Side-chain swaps in a nanobody against a gamma carbonic anhydrase family protein

The target was a bacterial gamma carbonic anhydrase family protein: MENVKRRLQTEPIVGKRVFIADSADIIGEVELADDSSVWFNVVLRGDVEKITIGRCSNVQDGTVVHTTLNKYPTIIGNYVTVGHNAMLHGCTIKDNVLIGIGAIVLDNAVVGENSIVAAGALIPPGKEFPPNSLLMGSPAKVAKTLTEDDIKGIKDYADRYIKYKELYLSEGYKRS

The starting nanobody, numbered sequentially along its chain, was: EVQLVESGGGLVQAGGSLRLSCVASGITIDGHALAWYRQPPGNERDWVATIMGPFRFYADSVKGRFTVSRDNAKNTLYLQMNSLEPEDTATYYCWDNLANIWGQGTLVTVSS

Structure prediction before any mutation:
């Protein structure tokens, strides 16, 4: 438990132009790279292993990100969109991935770059999925290989959230 | 109760068109991943198309001929099927991945 004690005293590393909503909880060894955003009621708990979130990635409202004690960090790449109320636990999400609303990604799973995890899909522990994949179902399977237009659409989604977080940073917002 | 109800199936000659509907009740489908599957006679249920947000995905066998869409105001998923072939004969089901529920199916028969 020495590492857990250390992580509890570790301040998150926060890059430039990062938006963190007032109601987000960010605990322990967590890195948020430039232009990333963490939205309302998100929990990033990097106490039992580290959490890293790459450039231009967004973690949307109500999502919980946790890790596996001394085994599996959660590593989120660049230009990743994590939809509302997702559950990411001890997994690796490569670059330019869209995690659909309510999806679950479990320990030691790997979602390859340029992929979509459909809303509500469950990625089983230890499963490694190839790049450019549409992942559907519970447990998820590769439904098809994504086209270049599909992959561009994932990037556009992340770019939209960069614009949203910049608006929040520049204008502020009222809260009740 | 939560339900998906398909309609619009029927008998059509090769080259023809049909539009299938899937009406959801008891849930709002906005934001959900919604899919069409089909089960040819004596075969497994095969994925056909998925709609999720701005994304539309199609099985290679139907790409260019089928179009998936939704009307959120009517809580309805559609499948426009053009240039139908006898191999498209199947029972078509809609499925909501998030709720993990299926419709009862609607039969499409394409004659030569």
């Amino acid at each position: 438990m020495e590492n857990v004690k250390r992580r509890l005293q570790t301040e998150p590393i926060v890059g430039k132009r990062v938006f963190i909503a007032d109601s987000a909880d960010i605990i322990g060894e967590v890195e948020l790279a430039d232009d990333s955003s963490v939205w309302f009621n998100v929990v990033l708990r990097g106490d039992v292993e580290k959490i890293t979130i790459g450039r231009c990635s967004n973690v949307q409202d109500g999502t919980v990100v946790h890790t596996t004690l001394n085994k599996y960090p959660t590593i989120i790449g660049n230009y990743v969109t994590v939809g509302h109320n997702a559950m990411l636990h001890g997994c690796t999400i490569k670059d330019n991935v869209l995690i659909g609303i309510g999806a679950i990604v479990l320990d030691n799973a790997v979602v390859g770059e340029n992929s979509i995890v459909a809303a509500g899909a469950l990625i089983p522990p230890g499963k490694e999925f190839p790049p450019n994949s549409l992942l559907m179902g519970s447990p998820a399977k590769v439904a098809k290989t994504l086209t270049e237009d599909d992959i561009k659409g994932i990037k556009d989604y992340a770019d939209r959230y960069i614009k949203y977080k910049e608006l929040y940073l520049s204008e502020g917002y009222k809260r009740s | 109760e939560v339900q998906l109800v398909e309609s619009g199936g029927g008998l059509v000659q090769a080259g023809g068109s049909l539009r299938l509907s899937c009406v959801a009740s008891g849930i709002t489908i906005d934001g959900h991943a919604l899919a069409w599957y089909r089960q040819p006679p004596g075969n497994e249920r095969d994925w056909v198309a998925t709609i999720m947000g701005p994304f539309r995905f199609y099985a290679d066998s139907v790409k260019g001929r089928f179009t998936v869409s939704r009307d959120n105001a009517k809580n309805t998923l559609y499948l426009q099927m053009n240039s139908l072939e006898p191999e498209d004969t199947a029972t078509y089901y809609c499925w909501d991945n998030l709720a993990n529920i299926w419709g009862q199916g609607t039969l499409v028969t394409v004659s030569s």

All structures and binding outcomes described here came from computational prediction, and none was measured.

Mutant 1. The M52F swap in the binder's CDR2 loop lowered predicted affinity relative to the starting design. Methionine had rested against target L98, A118 and A119. The mutant could not be placed reliably, but a rigid ring may have fitted this small hydrophobic patch less well than a flexible chain.

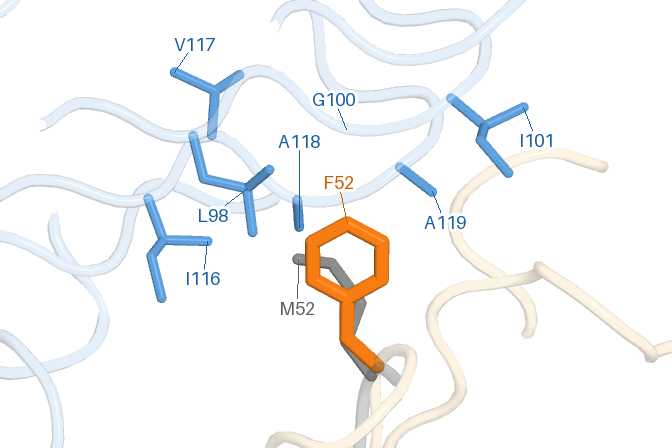
M52F is shown near target L98, A118 and A119, with the old side chain gray, the new one orange and target residues blue. Only one of the repeated predictions is pictured each time, with dashes for its possible hydrogen bonds; the text counts only contacts that most of the models share.

Mutant 2. G53Y, in CDR2, made the nanobody a stronger predicted binder than the starting design and was kept. Neither residue held a steady target contact, so the benefit may have been indirect, perhaps from a stiffer loop. Elsewhere, binder L98 gained contact with target A119, while binder W47 lost contact with target M136.

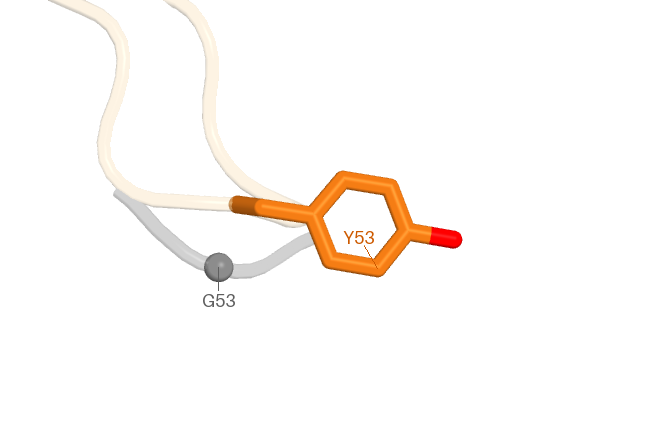
G53Y is shown with no target residue near enough to draw.

Mutant 3. After G31D+L98D, in CDR1 and CDR3, the target was predicted to be bound far worse than by the best design so far. Binder G31 had grazed target I101 and A119, and binder L98 had lain against target A119 and G120. No dependable pose emerged. Burying carboxylates against this uncharged surface was probably costly, though neither swap was tried alone.

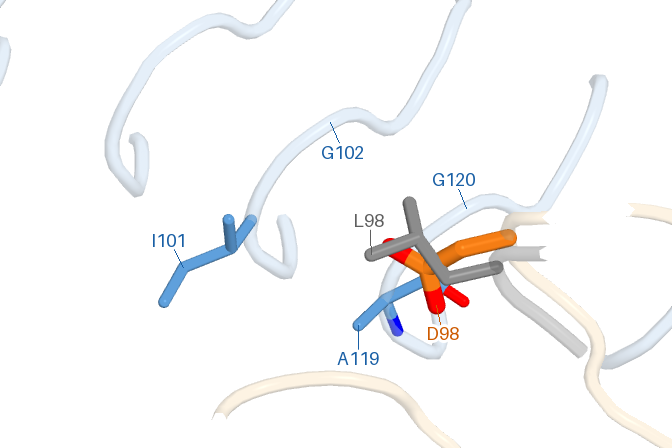
The binder's L98D swap is shown beside target I101, G102, A119 and G120.

Mutant 4. The CDR2 swap M52L greatly decreased predicted affinity compared with the best design so far. Methionine's contacts with target L98, A118 and A119 gave way to an uncertain binding arrangement. Leucine is also hydrophobic but is branched, which suggested that shape mattered here.

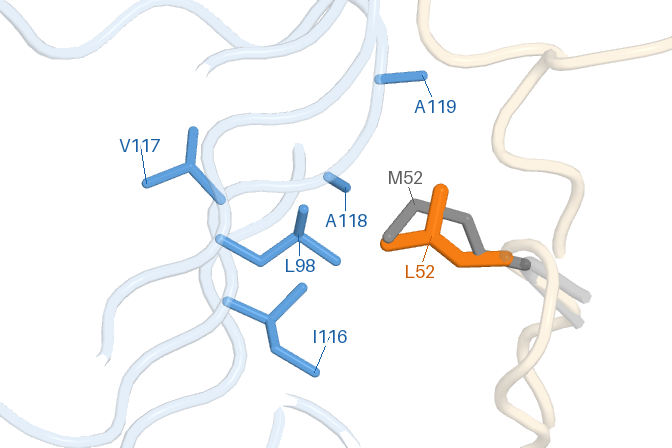
M52L is shown beside target L98, I116, A118 and A119.

Mutant 5. N97F, in CDR3, left predicted binding about as strong as in the best design so far and was not kept. Asparagine's hydrogen bonds to the backbone of target A119 and G137 were replaced by ring packing on A119. Binder W47 and L98 gained contacts with target M136 and I101, respectively, while binder T50, M52 and P54 lost theirs with target M136, A119 and Y157. The gains and losses may have cancelled.

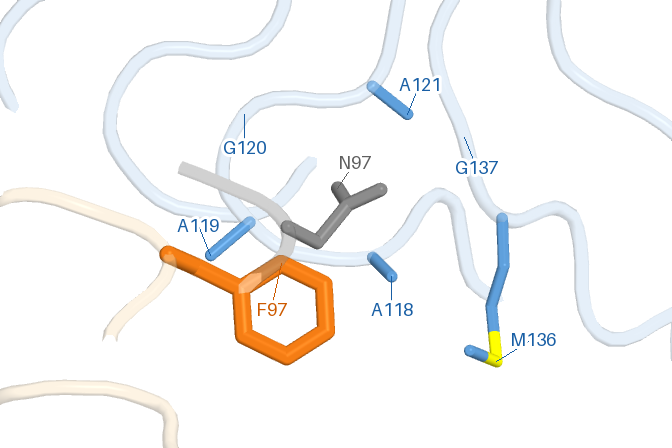
N97F is shown beside target A119, M136 and G137.

Mutant 6. Following F57W+Y58D in CDR2, the target was predicted to be bound better than by the best design so far, and both swaps joined G53Y. Tryptophan preserved phenylalanine's contacts with target I116, L134, K144, L146 and D150 and added a hydrogen bond to D150. Binder Y58 had only brushed target K144, whereas D58 made a backbone hydrogen bond with it. That lysine also gained a salt bridge with binder D60 and was no longer near the like charge of binder K63. Either swap, or both, could have supplied the benefit.

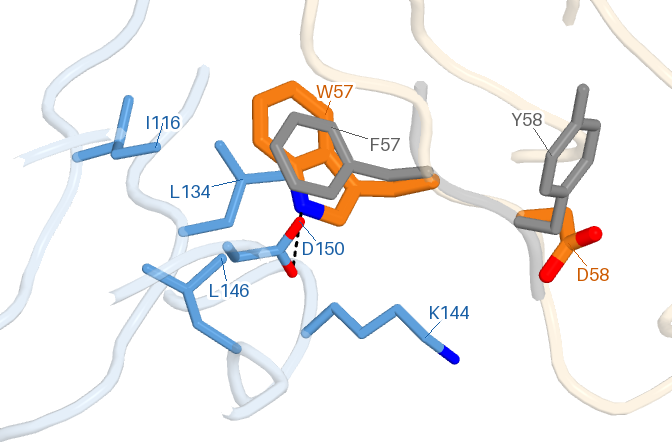
F57W+Y58D is shown with target I116, L134, K144, L146 and D150.

Mutant 7. The A33S swap in CDR1 reduced predicted affinity below that of the best design so far. Alanine had lightly touched target A118 and A119, and serine sat more firmly against A119. Binder N97 gained a hydrogen bond to the backbone of target G120, but binder L98 lost contact with target A119. The added hydroxyl may have disturbed the neighbouring packing.

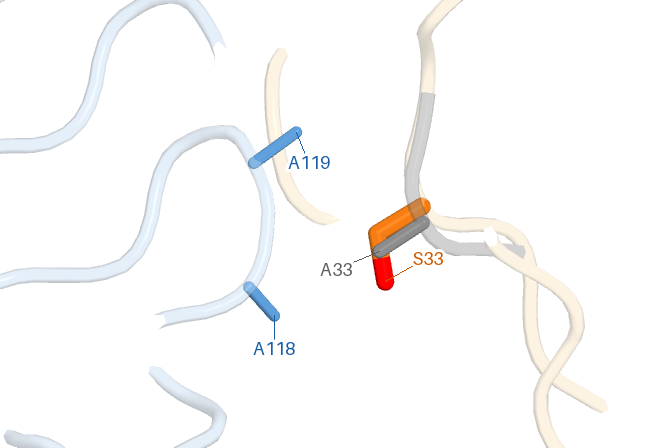
A33S is shown next to target A118 and A119.

Mutant 8. A33S+L98I, in CDR1 and CDR3, gave a weaker predicted binder than the best design so far. Serine pressed against target A118 and A119, which alanine had only grazed. Binder L98 had reached target I101, G102, A119 and G120, but isoleucine retained only A119. Binder N97 also traded its hydrogen bond to the backbone of target G137 for one to G120. Closer contact at position 33 apparently did not compensate for the narrower CDR3 footprint.

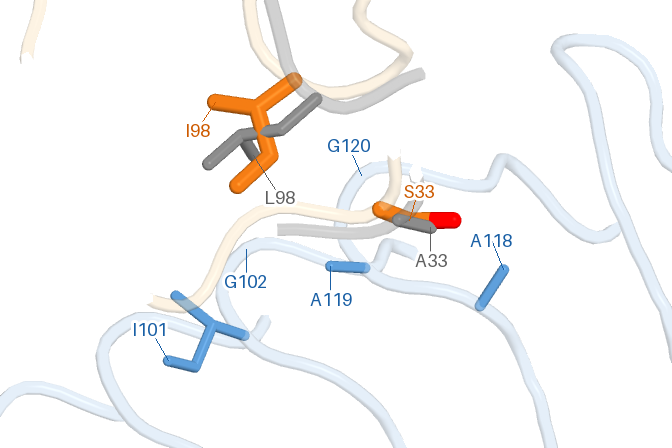
A33S+L98I is shown with target I101, G102, A118, A119 and G120.

Mutant 9. With M52E+N97M, in CDR2 and CDR3, the target was expected to be bound far worse than by the best design so far. Position 52 exchanged packing on target A118 and A119 for a hydrogen bond to the A119 backbone. Position 97 gave up its hydrogen bonds to target A119 and G137 and leaned on target M136. Binder W47 gained target A143, but binder F55 lost target Y157, and binder L98 lost target A119 and G120. This mutant alone could not apportion the loss between the swaps.

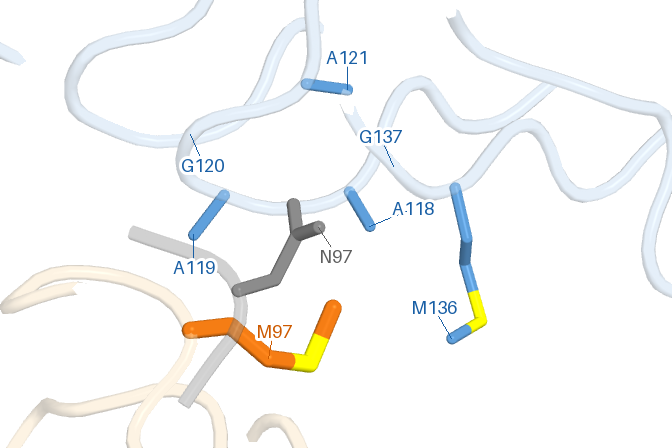
N97M is shown near target A119, M136 and G137.

Mutant 10. M52E alone decreased predicted affinity relative to the best design so far. Glutamate kept methionine's contacts with target A118 and A119 and added a hydrogen bond to the A119 backbone. That bond probably did not repay the cost of stripping water from a charged group. The drop was smaller than in mutant 9, suggesting that N97M had added harm in that pairing.

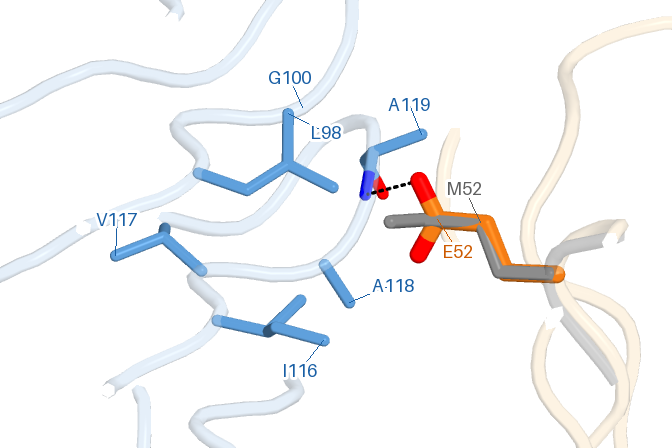
M52E is shown near target L98, A118 and A119.

Mutant 11. L98I alone made the binder less potent in prediction than the best design so far. Leucine's spread across target I101, G102, A119 and G120 again shrank to A119, plausibly because isoleucine branches closer to the backbone. Each swap in mutant 8 was therefore unfavorable by itself.

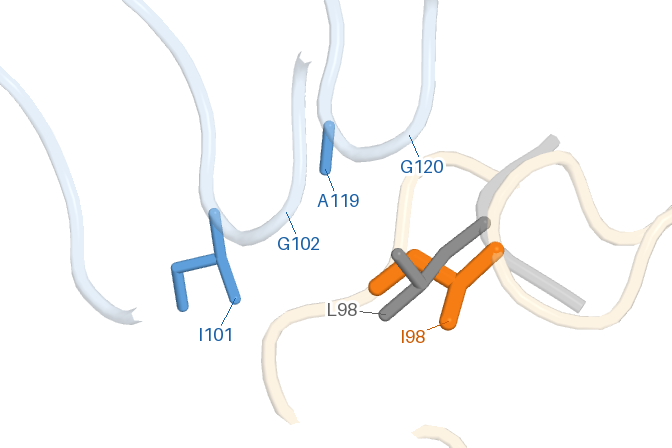
The binder's L98I swap is shown with target I101, G102, A119 and G120.

Mutant 12. After W57S in CDR2, modelled binding was far worse than for the best design so far. Tryptophan had covered target I116, L134, K144 and L146 and hydrogen-bonded to target D150. The mutant had no trustworthy pose, and serine was presumably much too small to fill that space.

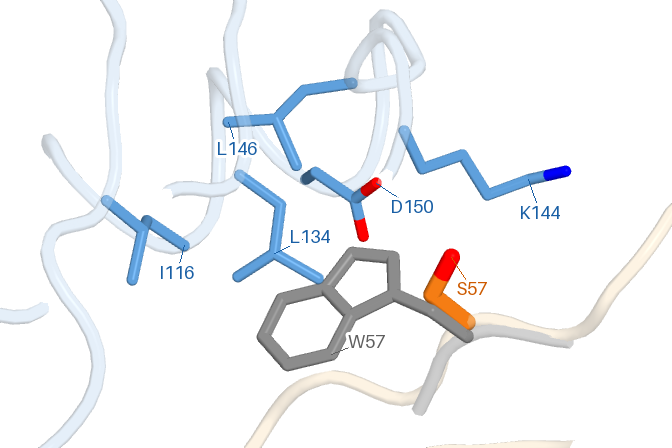
W57S is shown laid onto the earlier design's pose, with target I116, L134, K144, L146 and D150.

Mutant 13. T50A+N97M, in CDR2 and CDR3, increased predicted affinity over the best design so far, and both swaps were carried forward. Threonine had packed against target M136, which alanine only skimmed. Binder M97 took up contact with M136 in place of asparagine's hydrogen bonds to target A119 and G137. Binder W47 gained target A143, while binder M52 lost target A119 and binder L98 lost target A119 and G120. Given mutant 9, the smaller residue at 50 may have made room for methionine, but neither swap was tested alone.

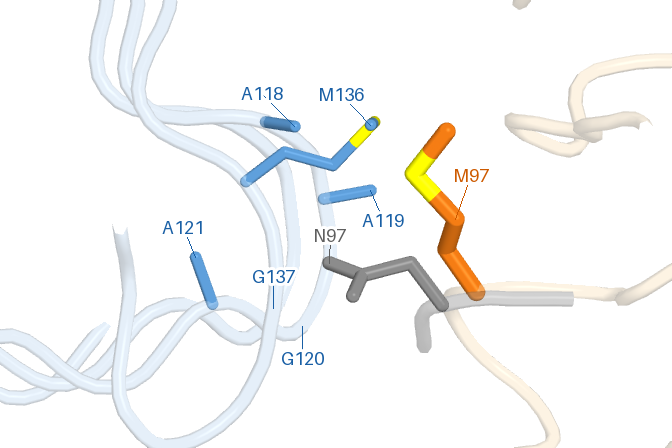
N97M is shown among target A119, G120, M136 and G137.

Mutant 14. M52I, in CDR2, rendered the nanobody a weaker predicted binder than the best design so far. Methionine had touched target L98 and A118, whereas isoleucine reached only A118. Binder F55 also lost target L98, so the shorter, branched chain seemed to loosen a shared hydrophobic cluster.

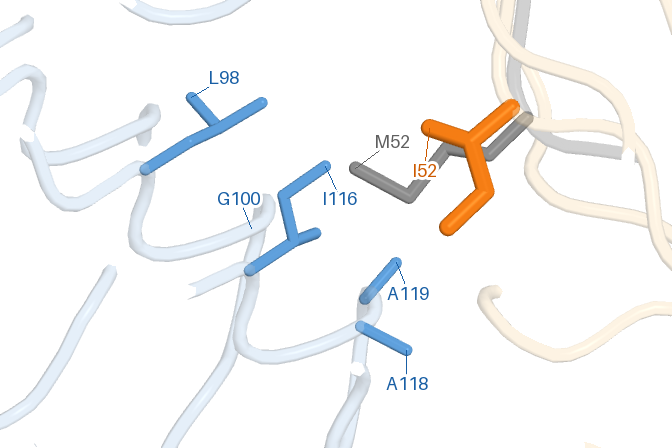
M52I is shown with target L98, I116, A118 and A119.

Mutant 15. Following F55M+L98P, in CDR2 and CDR3, the target was predicted to be bound far worse than by the best design so far. Binder F55 had nestled among target L98, I116, D150, G153 and I154, and binder L98 had met target I101. The mutant's placement was too uncertain to interpret. Losing the ring, constraining CDR3 with proline, or both could have been responsible.

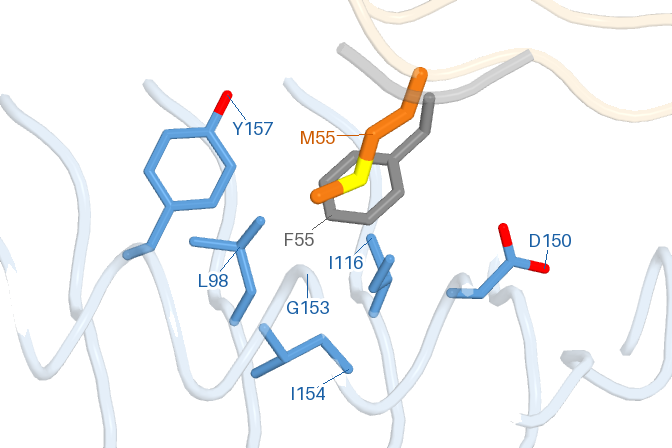
F55M is shown with target L98, I116, D150, G153, I154 and Y157.

Mutant 16. W57F+M97N, which restored the starting residues at these CDR2 and CDR3 positions, sharply decreased predicted affinity from the best design so far. Phenylalanine covered much the same surface as tryptophan but lacked the hydrogen bond to target D150. Asparagine regained its bonds to target A119 and G137 in place of methionine's contact with M136. Binder A50 and W95 gained target M136 and binder M52 gained target A119, while binder F55 lost target D150 and binder L98 lost target I101. These mixed changes did not readily explain so large a drop.

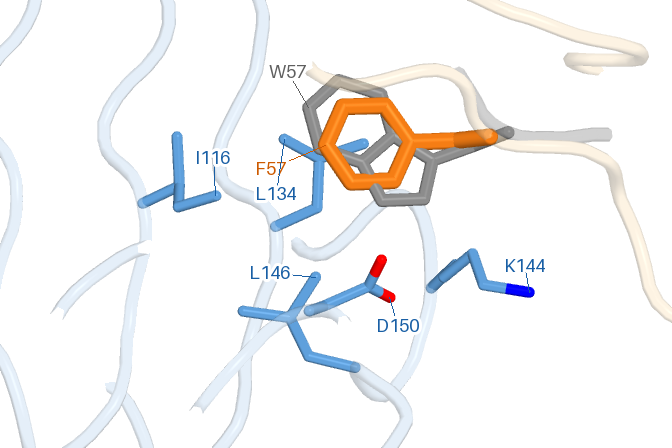
W57F is shown with target I116, L134, K144, L146 and D150.

Mutant 17. P54Y+F55R, in CDR2, produced a far weaker predicted binder than the best design so far. Proline had rested on target Y157, but tyrosine found no stable partner. Arginine kept only target G153 from phenylalanine's broad set of contacts, and its charge probably suited that largely hydrophobic site poorly, though the swaps were not separated. New contacts from binder A33 and M52 to target A119, and from binder A50 to target M136, did not make up the difference.

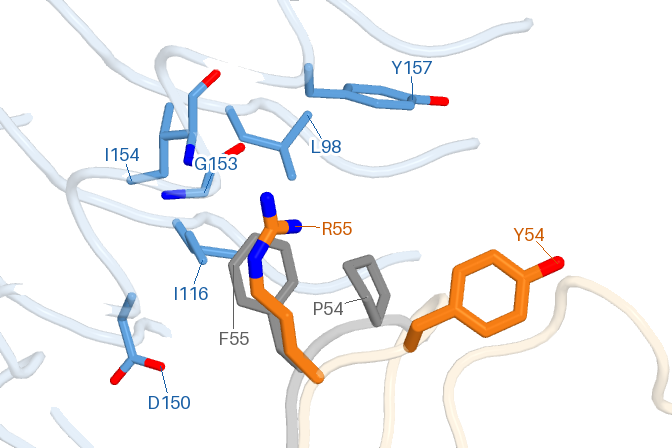
P54Y+F55R is shown with target L98, I116, G153, I154 and Y157.

The best design overall was mutant 13, carrying T50A+G53Y+F57W+Y58D+N97M. It was predicted to bind far better than the starting design, with moderate confidence in its modelled interface. Its sequence was: EVQLVESGGGLVQAGGSLRLSCVASGITIDGHALAWYRQPPGNERDWVAAIMYPFRWDADSVKGRFTVSRDNAKNTLYLQMNSLEPEDTATYYCWDMLANIWGQGTLVTVSS

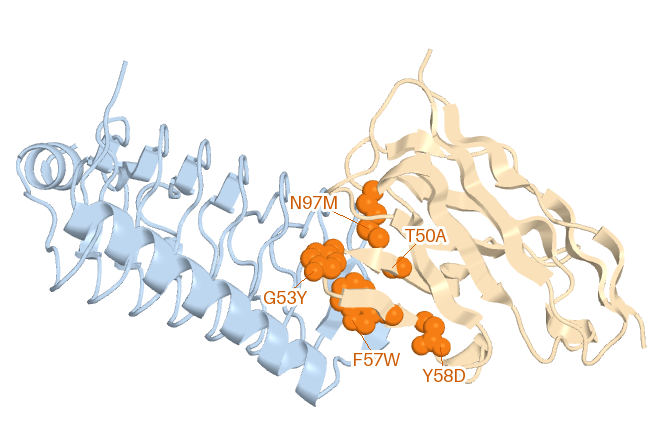
The final complex is shown with the target pale blue, the binder pale orange and the side chains changed from the start as orange spheres.

Against this target, the predictions favored an interface carried mainly by CDR2. Binder F55 and W57 laid aromatic rings around target I116 and the helix bearing D150, with W57 also donating a hydrogen bond, and binder P54 met target Y157. At binder position 52, flexible, uncharged methionine outperformed phenylalanine, leucine, isoleucine and glutamate. Tyrosine was preferred to glycine at 53 despite making no steady contact, and acidic binder residues at 58 and 60 appeared to suit target K144.

Beyond CDR2, the favored design placed framework W47 and CDR3 M97 against target M136, with methionine accompanied by a small alanine at binder position 50, and it kept binder L98 against target I101. The predictions argued against serine at binder positions 33 and 57 and isoleucine at 98. They also disfavored, on the evidence of paired swaps only, replacing the ring at 55 or putting aspartate or proline at 98.